# Editing a nanobody against a CheY-like receiver domain

The starting design is a 116-residue nanobody that sits against a mostly helical face of its target, a CheY-like response regulator receiver domain protein from Methanomicrobiales. All structures here are computer models, and all effects on binding are predicted from them rather than measured.

Target sequence: MAYRILLMDDEPAICEITGILLKKLGYDPTIAVTGEEALAEYKKGRENGNPYDVIILDLTIPGGMGGREVISIIRESDPDVKVLVSSGDLSDPAIISYADYGFSGVLAKPYNKVGLDQAIKSVLSS

Starting nanobody: EVQLQASGGGLVQAGGSLRLSCAASRSLDDFPYVGWYRQAPGKQRELVASILRNGYTNYPDSVKGRFAISRDNAENTVYLQMNSLKPEDTAVYYCNTYENIDSGFWGQGTQVTVSS

Residues are numbered sequentially along each chain, without an antibody numbering scheme. In CDR1, Pro32 and Tyr33 lie against the patch around target Ile73. In CDR2, Leu52 and Tyr56 meet target Arg68, while Arg53 forms a salt bridge with target Glu76. In CDR3, Tyr98 and Ile101 touch target Leu39, and Asp102 sits near the like-charged target Glu47. Framework residues Tyr37 and Leu47 reach target Glu36 and Gly64, respectively.

Every mutant is made from, and compared with, the parent sequence, meaning the best nanobody so far.

## 1. Tyr33Asp and Arg53Ser

Is the mutant with Tyr33Asp and Arg53Ser worth pursuing for binding? No, it is predicted to bind far worse. It cannot be placed reliably on the target, so its contacts are unknown. Plausibly it misses both the ring against target Met65, Glu69 and Ile73 and the salt bridge to target Glu76.

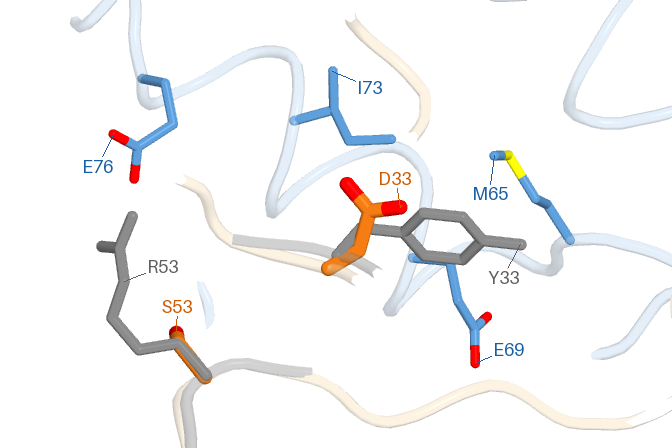
Tyr33Asp and Arg53Ser are overlaid on the parent's pose, with old side chains gray, new ones orange, and target Met65, Glu69, Ile73 and Glu76 blue. Throughout, dashed lines are the polar contacts of just the one model drawn; the discussion ignores those that don't recur across predictions.

## 2. Tyr56Gln and Tyr98Met

How would Tyr56Gln and Tyr98Met change the interaction with the target? They are predicted to weaken it. Position 56 trades its hydrogen bond and packing with target Arg68 for similar contacts with target Tyr101. Met98 keeps target Ile73 but loses Leu39 and Met65. Either missing ring could be responsible.

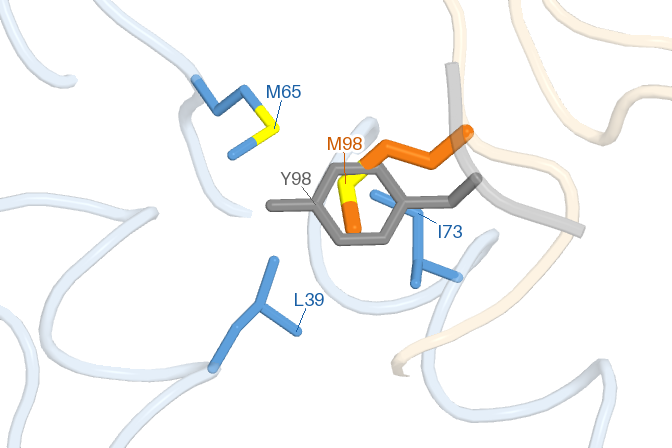
Tyr98Met is shown beside target Leu39, Met65 and Ile73.

## 3. Tyr33Arg and Leu52Ile

Do Tyr33Arg and Leu52Ile bring about stronger binding than the parent sequence has? No, modelled binding weakens. Arg33 gains a salt bridge with target Glu69 but leaves Ile73, and Ile52 no longer reaches target Arg68. The new charge pair apparently does not repay the lost packing.

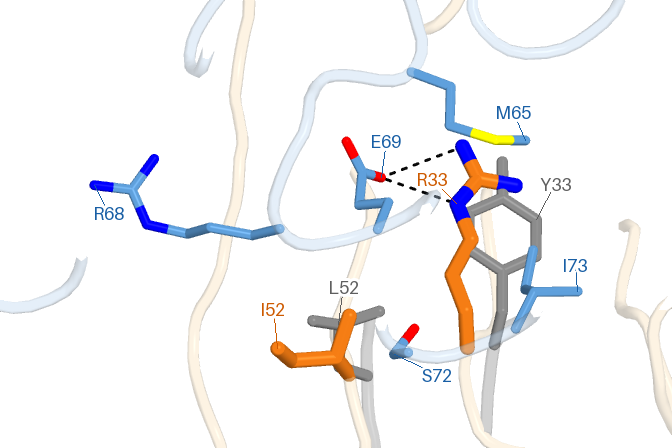
Tyr33Arg and Leu52Ile are shown with target Met65, Arg68, Glu69 and Ile73.

## 4. Tyr33Val

Is Tyr33Val worth pursuing? Not for binding, which is predicted to stay about the same, so the parent sequence stands. Valine keeps target Glu69 and Ile73 but loses Met65. Nanobody Ser50 gains a hydrogen bond to target Glu69, while nanobody Tyr37 and Tyr56 lose theirs. A smaller nonpolar side chain seems adequate here.

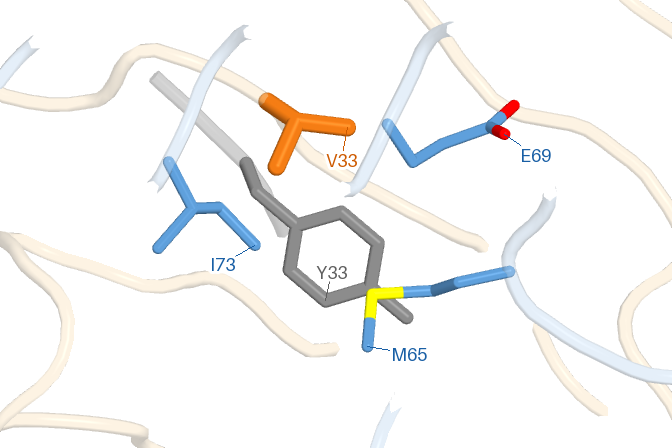
Tyr33Val is shown beside target Met65, Glu69 and Ile73.

## 5. Ser50Gly and Tyr98Arg

How would Ser50Gly and Tyr98Arg change the interaction? They are expected to weaken it greatly. Gly50 gives up only a glancing contact with target Glu69, whereas Arg98 loses target Leu39 and Met65. A charge probably suits this hydrophobic patch poorly, though the glycine may also contribute.

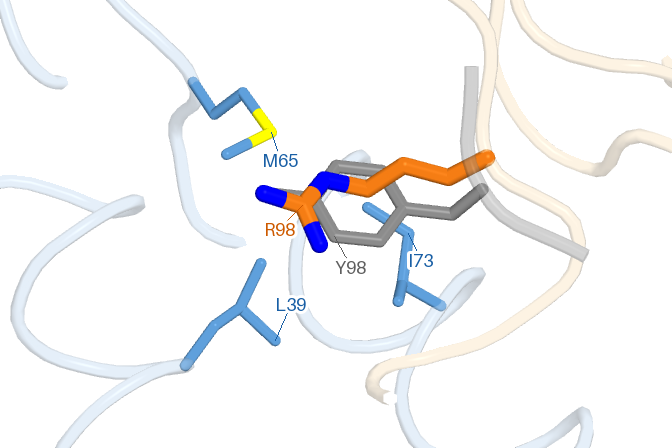
Tyr98Arg is shown with target Leu39, Met65 and Ile73.

## 6. Thr57Glu and Ile101Val

Do Thr57Glu and Ile101Val bring about stronger binding? Yes, stronger binding is predicted, and both edits enter the parent sequence. Position 57 has no lasting target contact before or after. Val101 keeps target Tyr42 and exchanges Leu39 and Lys43 for Ile73, while nanobody Asp102 gains a salt bridge with target Arg46. The shorter side chain may let CDR3 settle differently, but neither edit is tested alone.

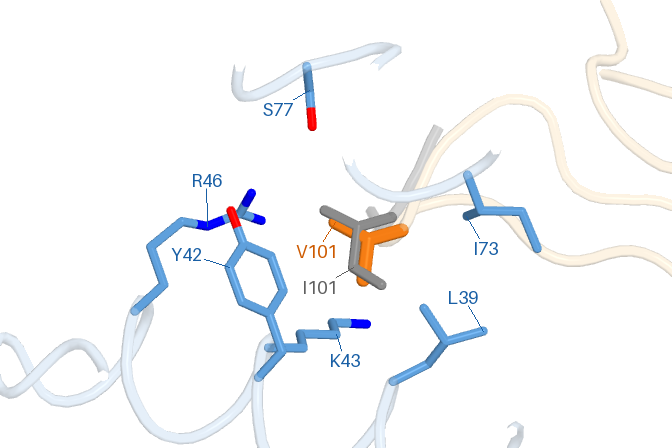
Ile101Val is shown among target Leu39, Tyr42, Lys43, Arg46 and Ile73.

## 7. Pro32Glu and Tyr56Arg

Is the mutant with Pro32Glu and Tyr56Arg worth pursuing? No, its computed binding is far worse, and no dependable pose emerges. In the parent, Pro32 touches target Glu76 and Tyr56 touches target Arg68, so each edit may bring like charges together.

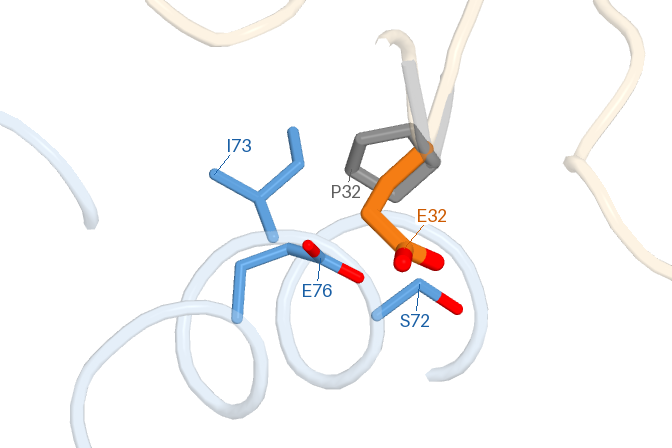
Pro32Glu is overlaid on the parent's pose beside target Ser72, Ile73 and Glu76.

## 8. Arg53Ser

How would Arg53Ser alone change the interaction? It would weaken it greatly, according to the prediction. The salt bridge with target Glu76 disappears, and the short, neutral serine finds no stable partner. Nanobody Pro32 also slips off target Ile73.

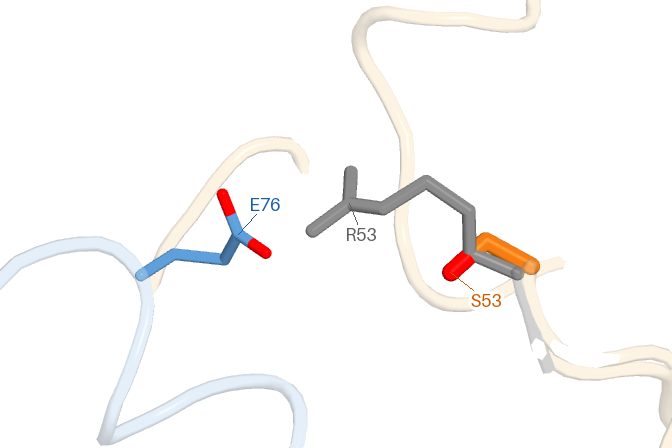
Arg53Ser is shown with target Glu76.

## 9. Arg53Lys

Does Arg53Lys give stronger binding than the parent sequence? No, predicted binding weakens. Lysine retains the salt bridge with target Glu76, so the contacts do not explain the drop. Arginine's longer reach and broader hydrogen-bonding group may fit the carboxylate better.

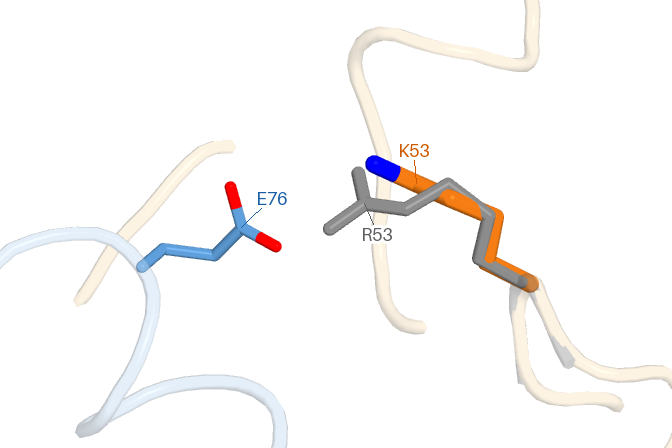
Arg53Lys is shown beside target Glu76.

## 10. Val101Ile and Ser103Gly

Is the mutant with Val101Ile and Ser103Gly worth pursuing? No, it is predicted to bind worse. Ile101 adds contacts with target Lys43 and Ile74, and position 103 has no regular partner either way. However, nanobody Asp102 loses its salt bridge to target Arg46, which may outweigh the extra packing.

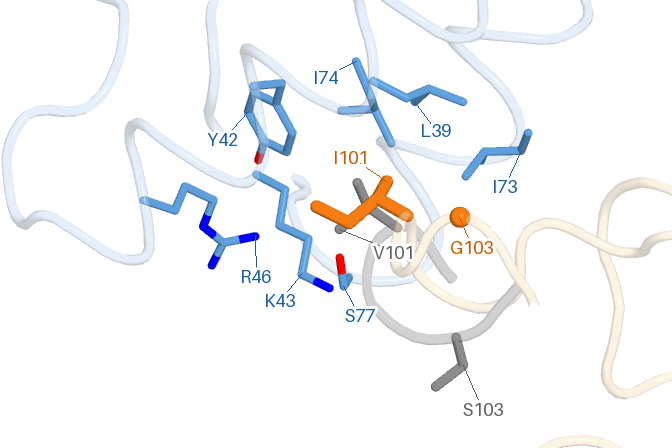
Val101Ile and Ser103Gly are shown with target Tyr42, Lys43, Arg46, Ile73 and Ile74.

## 11. Asp102Ala

What would Asp102Ala do to the interaction? It is predicted to weaken it sharply. Alanine removes the like charge near target Glu47, but it forfeits the salt bridge to target Arg46 and merely grazes target Lys43. The attraction seems to matter more than the repulsion.

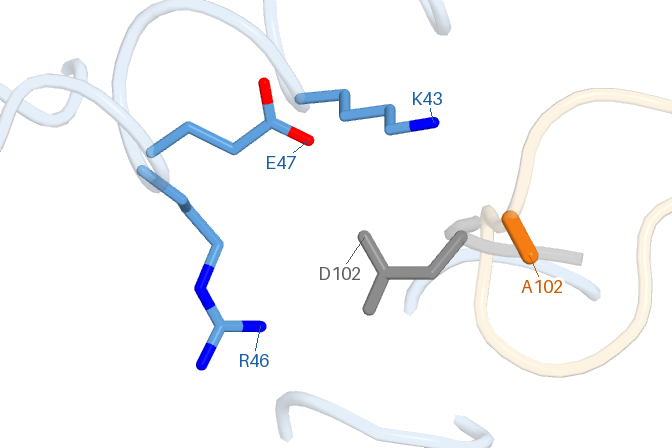
Asp102Ala is shown beside target Lys43, Arg46 and Glu47.

## 12. Pro32Ala and Val34Met

Do Pro32Ala and Val34Met bring about stronger binding? Yes, computed binding strengthens, and both edits are carried forward. Ala32 keeps target Ile73 and Glu76 but leaves Ser72, and position 34 makes no sustained target contact. Nanobody Leu47 gains a backbone-to-backbone hydrogen bond with target Gly63, and nanobody Asn58 now rests against target Glu69. The nanobody may be reseating itself, through either edit or both.

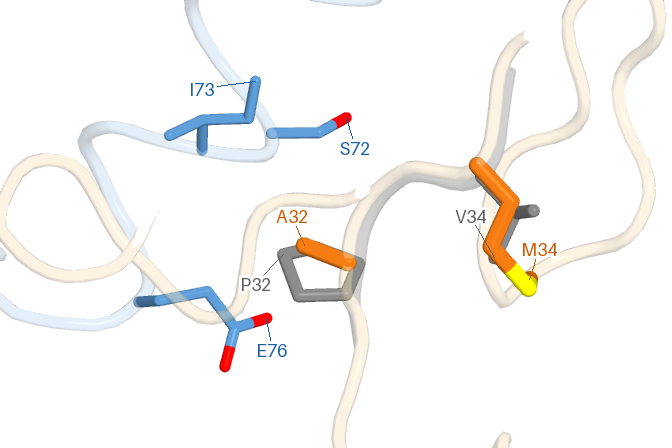
Pro32Ala and Val34Met are shown with target Ser72, Ile73 and Glu76.

## 13. Tyr56Arg and Val101Ile

Is the mutant with Tyr56Arg and Val101Ile worth pursuing? No, it is expected to bind far worse. Where tyrosine packs against and hydrogen-bonds to target Arg68, Arg56 presents a like charge, and nanobody Leu52 loses that partner too. Ile101 exchanges target Ile73 and Ile74 for Leu39 and Lys43. Repulsion is a plausible cause, though the edits are not separated.

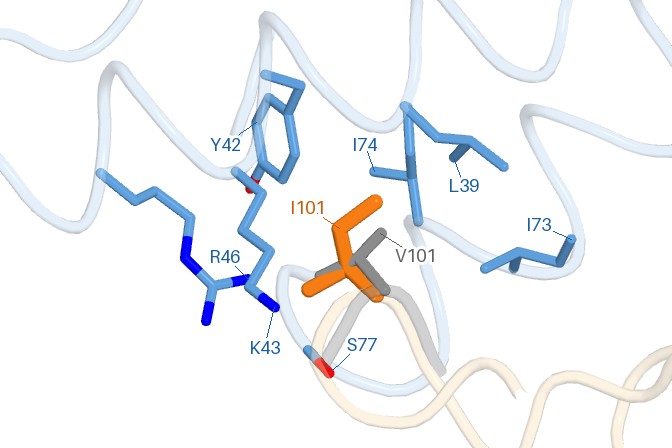
Val101Ile is shown among target Leu39, Tyr42, Lys43, Ile73 and Ile74.

## 14. Leu52Thr and Glu99Lys

How would Leu52Thr and Glu99Lys change the interaction? They would weaken the modelled binding. Leucine spans target Arg68, Glu69 and Ser72, whereas threonine reaches only Glu69. Position 99 just brushes target Glu76 with either charge, so it seems to offer little compensation.

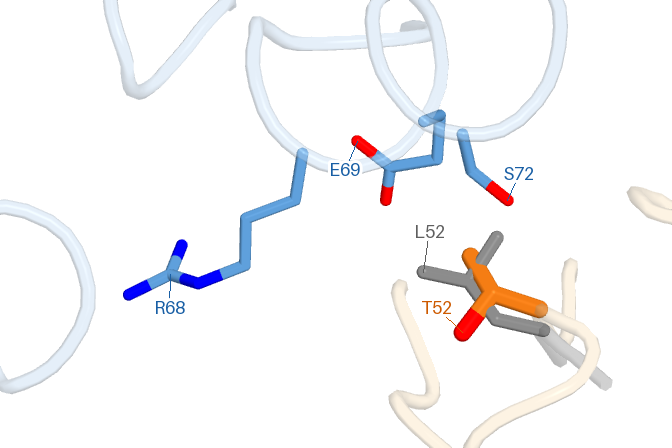
Leu52Thr is shown beside target Arg68, Glu69 and Ser72.

## 15. Arg53Asn

Does Arg53Asn bring about stronger binding? No, binding is predicted to weaken. Neutral asparagine only skims target Glu76, and the missing salt bridge is the likely cost.

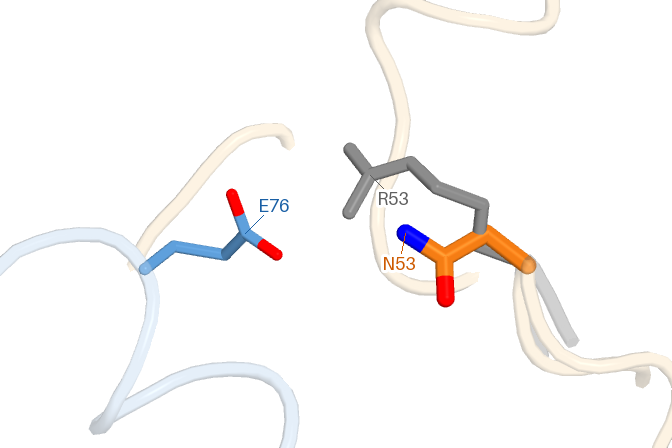
Arg53Asn is shown with target Glu76.

## 16. Val101Met and Asp102Ser

Is the mutant with Val101Met and Asp102Ser worth pursuing? No, its predicted binding is far worse. Met101 keeps valine's contacts and adds target Leu39, but Ser102 loses the salt bridge to target Arg46. The resemblance to Asp102Ala suggests that the lost charge matters here too.

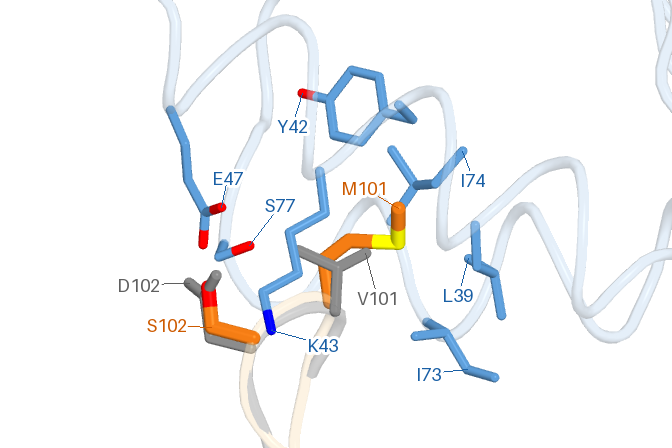
Val101Met and Asp102Ser are shown with target Leu39, Tyr42, Lys43, Glu47 and Ile73.

## 17. Tyr33Phe

How would Tyr33Phe change the interaction? It is predicted to strengthen it, and the edit is kept. The ring still lies against target Met65, Glu69 and Ile73. Nanobody Asn58 gains a hydrogen bond to target Glu69, but that bond also appears in mutants 14 to 16, so the contacts do not settle the cause. Removing the hydroxyl may spare the cost of burying a polar group while preserving the ring's packing.

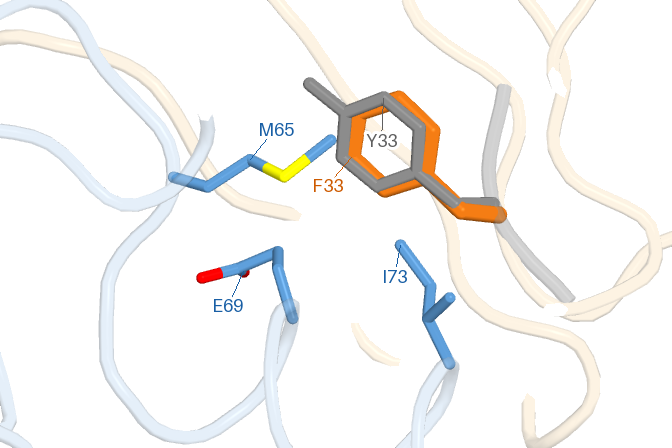
Tyr33Phe is shown beside target Met65, Glu69 and Ile73.

## What this target wants from a binder

The best design is mutant 17, which carries Pro32Ala, Tyr33Phe, Val34Met, Thr57Glu and Ile101Val. Its interface is modelled with confidence, and its predicted binding is far better than that of the starting design.

Final nanobody: EVQLQASGGGLVQAGGSLRLSCAASRSLDDFAFMGWYRQAPGKQRELVASILRNGYENYPDSVKGRFAISRDNAENTVYLQMNSLKPEDTAVYYCNTYENVDSGFWGQGTQVTVSS

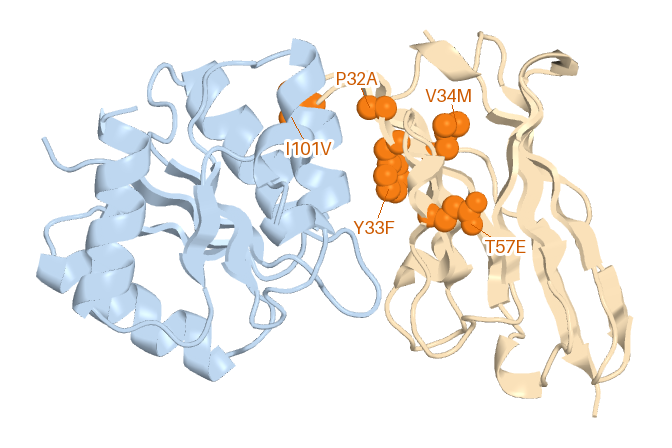
The final complex is shown with the target pale blue, the nanobody pale orange, and side chains that differ from the start as orange spheres.

The predictions favor two salt bridges, from nanobody Arg53 to target Glu76 and from nanobody Asp102 to target Arg46. They also favor aromatic rings over target Met65 and Ile73, supplied by Phe33 and Tyr98, with Leu52 and Tyr56 against target Arg68. Small nonpolar residues appear to suit nanobody positions 32 and 101. Single edits support the choices at 33, 53 and 102, while the rest are inferred from paired edits.

The predictions argue against replacing nanobody Arg53, even with lysine, or removing the charge of Asp102. More tentatively, they discourage charged side chains at nanobody positions 32, 33, 56 and 98, and extra packing gained at the expense of a salt bridge.